Interviewer: The target is bacterial ribosome-binding factor A: MPSTRLERIQEQLVQEISDILRREVRDPRIGFVTITGAKVSPDLRHARIFVSVLGTPEEQEAALAGLASASRFIRAAVARRVDLRVVPELRFVRDVSVERGIRIHELLEEAKREQPPPVTEPEHESGDDPGGGRGPASGA

The starting nanobody, numbered sequentially along its chain, is: EVQLVESGGGLVQAGESLRLSCAASGSIGEITGMGWYRQPPGKQREGVAAIKSDGSLYYAESVKGRFAISKANAKNTVYLQMNSLRPEDTAVYYCKVLDRDSFYWGQGTQVTVSS

Predicted complex (target, then binder):
């Protein structure tokens, strides 16, 4: 049985923080951030907010710094949007599971997926010499 | 003031293609990045693709190989070529543009992919 209290709070945090970042936060260091999830402690005092960043490693670090500097502002904005007596303290962390492609449940899905047609591979299967980045390495 | 104008959205069948465009105008500074987000129904918005001023490209895993971001000869326009569209690509697509001091959002354009 899912924990509807924590799960609903986590889903609401993701939605509200995503909207706050779009409407109310202007820091350019944040860049191309996506909020991918939230984990709230059982006492509801702390929340880890998982983020994915499209960019260089330096831009990813800058995004986390911008989010950290805005965290009190974001927490205050969350307080105006949700009906919680205590809004958790927010900590933004990279979502390494999305970026690494490490997906245990996806490995199980892959086993039953049956190999969709790979013929829609990008134009990369031909011609180019990207060093070690040719199809076999990128295909996995 | 900076204005971002998006176009190219619409209703298409699965497997078809669309091309979105976004033109930035107004008193924008030196652009350091341009990109696309999408917000599927009932979900939070998510980054789709970005192109940096040096030409580097970044894609979300879910669209690699199907979507291509590019920019026009004029430096202030970004495109998203969306091929092999799937129903899960249904979303409002938003342009985002960064300069050194700030970032800007477009108003969004609806893309609907029917099965």
């Amino acid at each position: 049985m899912p924990s509807t209290r924590l799960e609903r709070i986590q889903e609401q945090l993701v939605q509200e923080i995503s909207d706050i970042l779009r409407r109310e936060v202007r820091d350019p260091r944040i860049g191309f951030v996506t909020i991918t999830g939230a984990k709230v402690s059982p006492d509801l005092r702390h929340a880890r907010i998982f983020v994915s960043v499209l960019g260089t490693p330096e831009e990813q670090e800058a995004a986390l710094a911008g989010l950290a500097s805005a965290s009190r502002f974001i927490r205050a904005a969350v307080a105006r949007r949700v009906d919680l007596r205590v809004v958790p303290e927010l900590r933004f962390v990279r979502d390494v599971s999305v970026e690494r492609g490490i997906r245990i449940h996806e490995l199980l899905e892959e086993a039953k997926r049956e190999q969709p047609p790979p013929v829609t591979e990008p134009e990369h299967e031909s011609g180019d010499d990207p060093g070690g980045g040719r199809g076999p390495a990128s295909g996995a | 003031e900076v204005q971002l104008v998006e176009s190219g959205g619409g209703l298409v069948q699965a497997g078809e293609s669309l091309r979105l465009s976004c033109a930035a105008s107004g008193s924008i500074g030196e652009i350091t990045g341009m990109g696309w987000y999408r917000q599927p129904p009932g979900k939070q918005r998510e980054g789709v693709a970005a192109i940096k001023s040096d030409g580097s490209l970044y894609y979300a895993e879910s669209v690699k190989g199907r979507f291509a971001i590019s920019k026009a000869n004029a430096k202030n326009t970004v495109y998203l070529q969306m091929n092999s569209l799937r129903p899960e690509d249904t979303a409002v697509y938003y342009c985002k543009v960064l300069d050194r001091d700030s970032f800007y959002w477009g108003q969004g354009t609806q893309v609907t992919v029917s099965s």

Designer: Every structure and binding effect here is computed rather than measured.

Interviewer: Is Phe103Asp, in the binder's CDR3, a neutral change as far as binding goes?

Designer: No, it's predicted to be highly detrimental. Phe103 rests against the target's Val25, Arg26 and Asp27, whereas the variant has no reliable pose. Aspartate probably gives up nonpolar contact while bringing a negative charge near that Asp27.

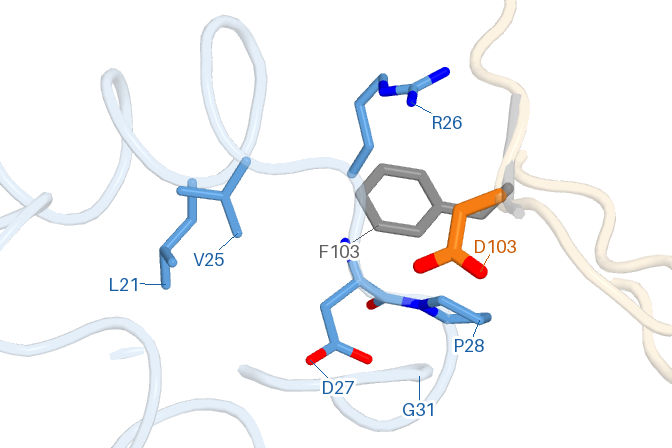
Phe103Asp, with the old side chain gray, the new one orange and target residues, including Val25, Arg26 and Asp27, blue. Here and below, any dashes link polar atoms that lie close in one sampled model; the description keeps to bonds found in a majority of the models.

Interviewer: If Lys52Asn were made in CDR2, would binding suffer?

Designer: Yes, predicted binding would suffer badly. Lys52 lies against the target's Glu59 and forms a salt bridge with it. With asparagine, no convincing complex emerges. This short, polar side chain may offer too little to replace the lysine's contacts.

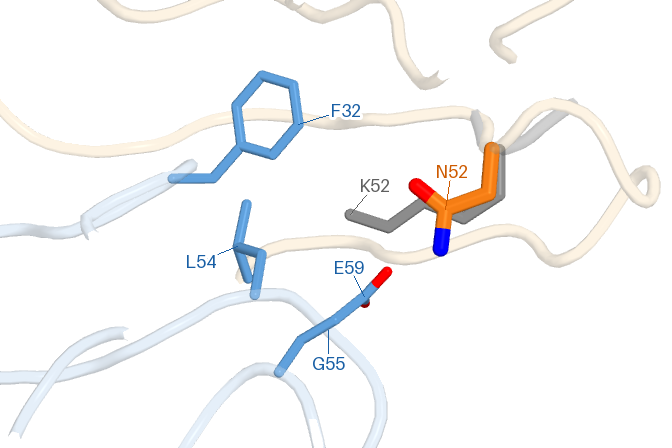
Lys52Asn beside target residues Phe32, Leu54, Gly55 and Glu59.

Interviewer: Where does Gly33Leu, in CDR1, land relative to the parent, the best design so far?

Designer: Far below it in the predictions. The binder's Gly33 only grazes the target's Phe32, and the leucine variant can't be placed with any certainty. There may be no room for a bulky side chain, or the loop may depend on glycine's flexibility.

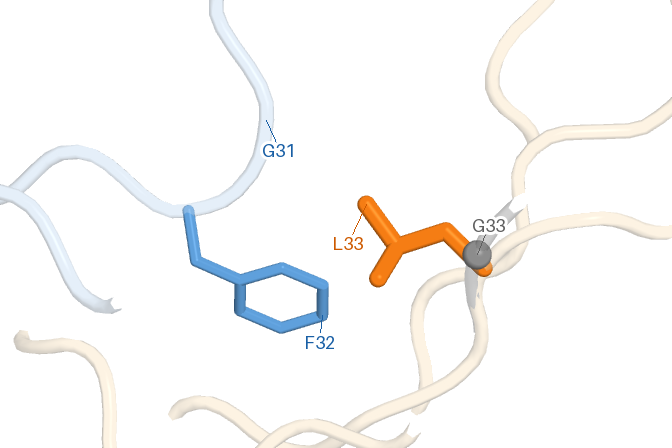
Gly33Leu beside target residues Gly31 and Phe32.

Interviewer: Is Lys96His, in CDR3, neutral for binding?

Designer: No, it's computed to be very harmful. Lys96 hydrogen-bonds to the backbone of the target's Gly31 and leans on the neighbouring Phe32. The variant yields no trustworthy pose. Histidine is shorter and stiffer, so it plausibly can't reach that backbone in the same way.

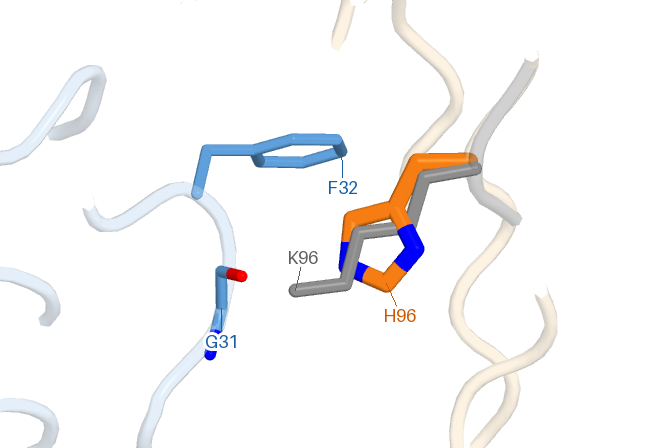
Lys96His with the target's Gly31 and Phe32.

Interviewer: If Asp101Arg were made in CDR3, would binding suffer?

Designer: No, predicted binding would actually improve, and this variant becomes the parent. Both residues only brush the target's Arg26 and Pro28. The pose shifts, but the contacts don't explain the gain.

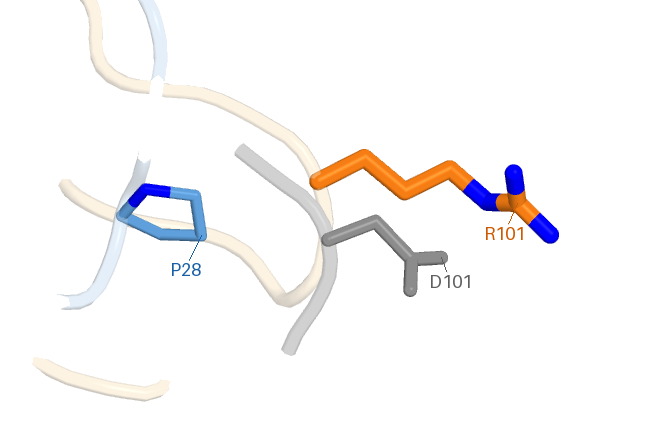
Asp101Arg near the target's Pro28.

Interviewer: Where does Arg101Trp land relative to that new parent?

Designer: Below it, by prediction, so arginine stays. Tryptophan has the same glancing contact with the target's Arg26 and Pro28, but the binder moves and its framework Gln44 loses contact with the target's Val14. The large ring apparently finds no surface to compensate.

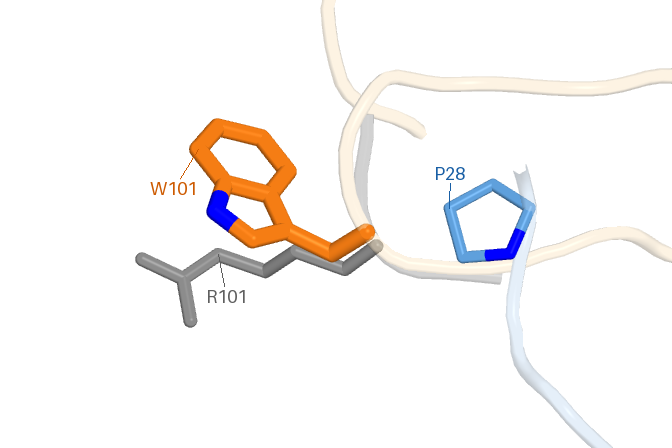
Arg101Trp near the target's Pro28.

Interviewer: Is Asp99His, also in CDR3, a neutral substitution?

Designer: No, it's predicted to be strongly detrimental. Either residue scarcely meets the target's Pro28. Again the pose changes and the binder's Gln44 leaves the target's Val14. Aspartate might help shape CDR3, but its direct contacts don't account for so large a loss.

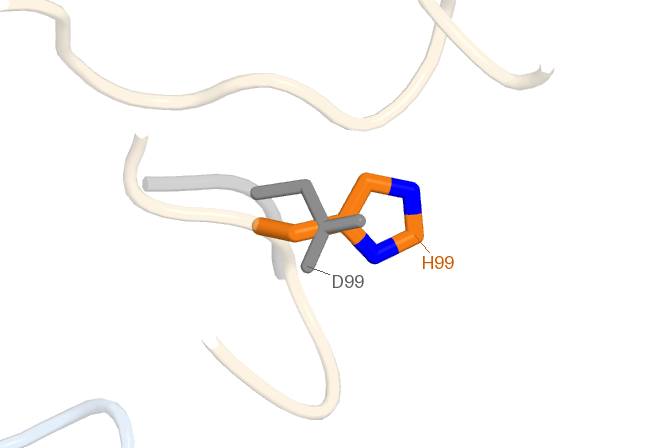
Asp99His, with no target residue close enough to be drawn.

Interviewer: Would binding suffer with Tyr58Trp in CDR2?

Designer: Yes, modelled binding would suffer greatly. In the parent, Tyr58 lies across the target's Leu54, Gly55 and Thr56. Tryptophan keeps the first two contacts but loses the third as the pose shifts. Its wider ring probably fits this loop poorly.

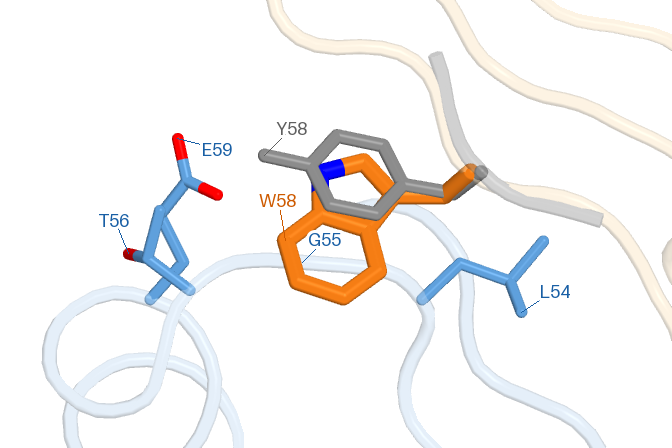
Tyr58Trp beside target residues Leu54, Gly55, Thr56 and Glu59.

Interviewer: Where does the CDR1 variant Gly35Ser land relative to the parent?

Designer: Far below it, as computed. The binder's Gly35 just skims the target's Phe32, and with serine there is no dependable pose. Even a small side chain may crowd that ring or the binder residues around it.

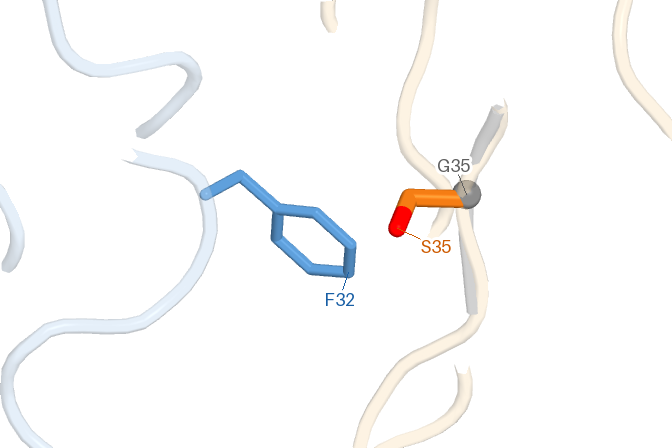
Gly35Ser beside the target's Phe32.

Interviewer: Is Ala50Ile, in CDR2, neutral as far as binding goes?

Designer: No, it's expected to do a great deal of harm. Ala50 nestles against the target's Phe32 and Leu54, while the variant has no credible placement. Isoleucine suits those hydrophobic neighbours chemically, so its size and branching are the likelier trouble.

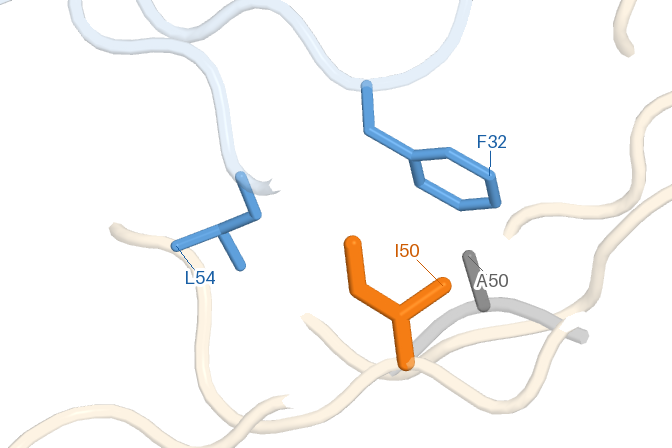
Ala50Ile with the target's Phe32 and Leu54.

Interviewer: If Tyr58Ser were made, would binding suffer?

Designer: No, it's predicted to improve, and Ser58 joins Arg101 in the parent. Tyrosine covers the target's Leu54, Gly55 and Thr56. In a shifted pose, serine still meets Leu54 and hydrogen-bonds to the backbone of Gly55. Set beside the tryptophan result, this suggests that the target loop prefers a small polar partner that can approach its backbone.

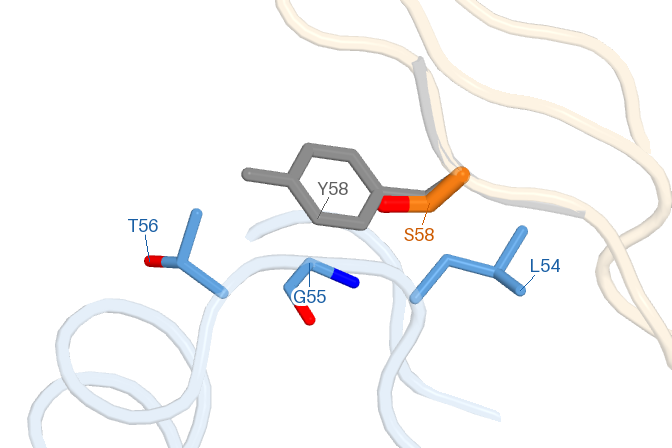
Tyr58Ser beside target residues Leu54, Gly55 and Thr56.

Interviewer: Where does Phe103Lys land against this parent?

Designer: Below it in predicted binding, so phenylalanine stays. Here the ring sits against the target's Val25 and Arg26. Lysine instead hydrogen-bonds to the target backbone at Leu21 and Val25, and the pose moves. Those bonds apparently don't repay the lost packing. With aspartate also unfavorable, the position seems to want a nonpolar surface.

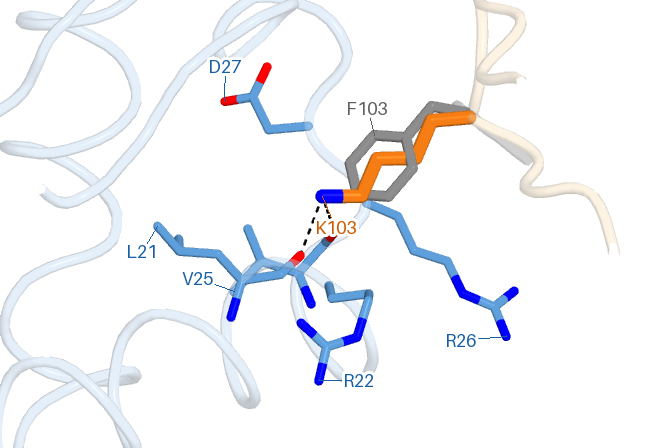
Phe103Lys among target residues Leu21, Arg22, Val25, Arg26 and Asp27.

Interviewer: Is Leu98Trp, in CDR3, a neutral change?

Designer: No, the predicted loss is large. Leu98 fits against the target's Gly31 and Phe32, but the tryptophan variant settles into no clear pose. Once more, added bulk near that phenylalanine seems hard to accommodate.

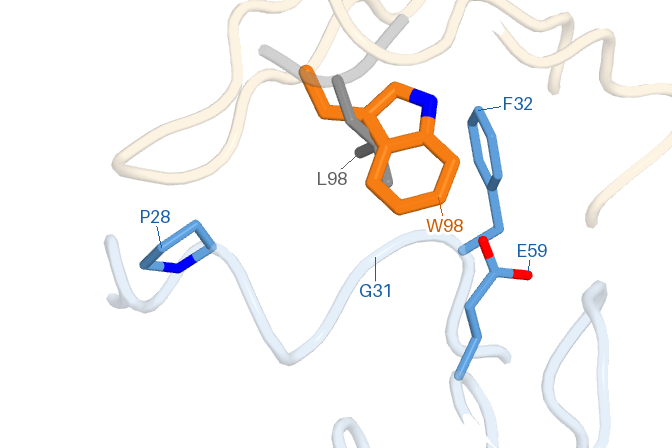
Leu98Trp with target residues Pro28, Gly31, Phe32 and Glu59.

Interviewer: If Lys52Pro were made, would binding suffer?

Designer: No, it's predicted to hold about steady, and the parent keeps lysine. Proline gives up the salt bridge to the target's Glu59 but still touches that residue, along with Gly55 and Thr56. The binder's Ser53 also gains hydrogen bonds to Glu59 through its backbone and side chain. The salt bridge therefore looks replaceable when other contacts make up for it.

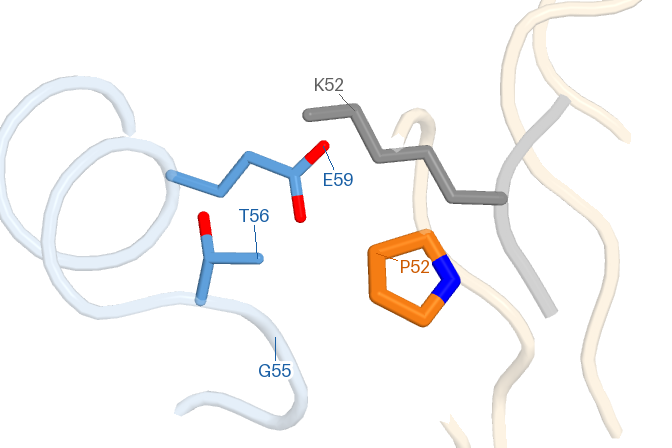
Lys52Pro beside target residues Gly55, Thr56 and Glu59.

Interviewer: Where does the Lys52Tyr variant land relative to the parent?

Designer: Above it in the predictions, so Tyr52 is carried forward. The salt bridge goes, but tyrosine presses against the target's Phe32, Gly55 and Glu59 and hydrogen-bonds to the backbone of Leu54. The pose shifts, bringing the binder's Asp54 near the target's Glu59, a possible repulsion. The added packing and hydrogen bond seem to outweigh both costs, and asparagine presumably lacks the reach and surface to do the same.

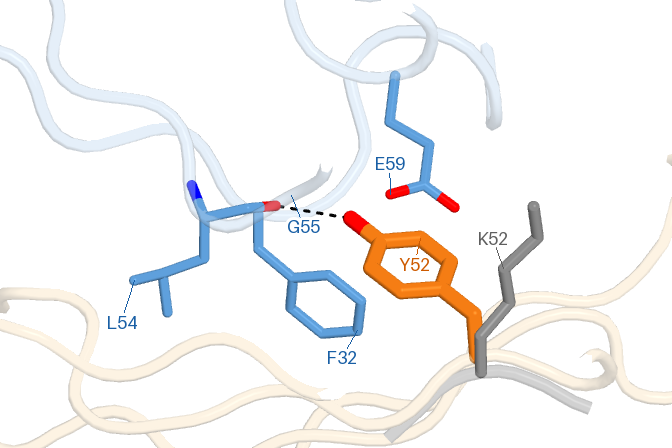
Lys52Tyr beside target residues Phe32, Leu54, Gly55 and Glu59.

Interviewer: Which design is best overall?

Designer: The one combining Lys52Tyr, Tyr58Ser and Asp101Arg. It is predicted to bind far better than the starting nanobody, with a confidently modelled interface. Its sequence is: EVQLVESGGGLVQAGESLRLSCAASGSIGEITGMGWYRQPPGKQREGVAAIYSDGSLSYAESVKGRFAISKANAKNTVYLQMNSLRPEDTAVYYCKVLDRRSFYWGQGTQVTVSS

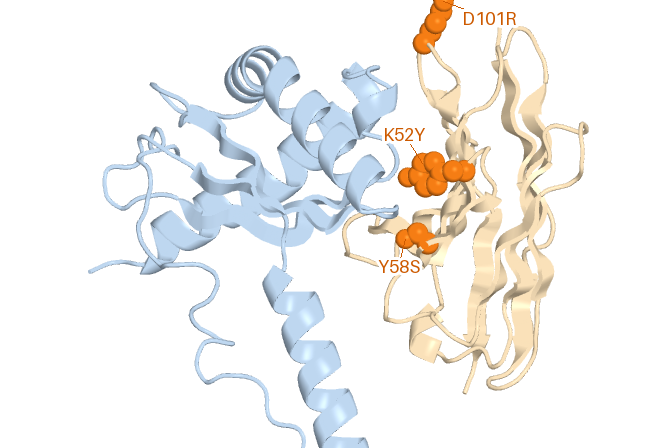
The whole final complex, with the target pale blue, the binder pale orange and the side chains changed by Lys52Tyr, Tyr58Ser and Asp101Arg as orange spheres.

Interviewer: So what does this target want from a binder?

Designer: The predictions favor a close fit around the target's Phe32, supplied by the binder's Tyr37, Ala50, Tyr52, Lys96 and Leu98. Hydrogen bonds to the target's backbone recur too: binder Tyr37 to Val33, Gly47 to Thr34, Tyr52 to Leu54, Ser58 to Gly55 and Lys96 to Gly31. Elsewhere, the binder's Phe103 covers the target's Val25 and Arg26. Framework Gln44 meets the target's Gln15, while Arg45 and Trp105 meet its Arg22, though no variant tests the framework contacts.

On the binder, the favored side chains are an aromatic that can hydrogen-bond at 52, a small polar one at 58, a long, flexible donor at 96, a medium hydrophobic one at 98 and a nonpolar ring at 103. Aspartate at 99 and arginine at 101 are also preferred, for reasons the contacts leave open. The predictions argue against enlarging Gly33, Gly35, Ala50 or Leu98, and against asparagine at 52, tryptophan at 58 or either charge at 103.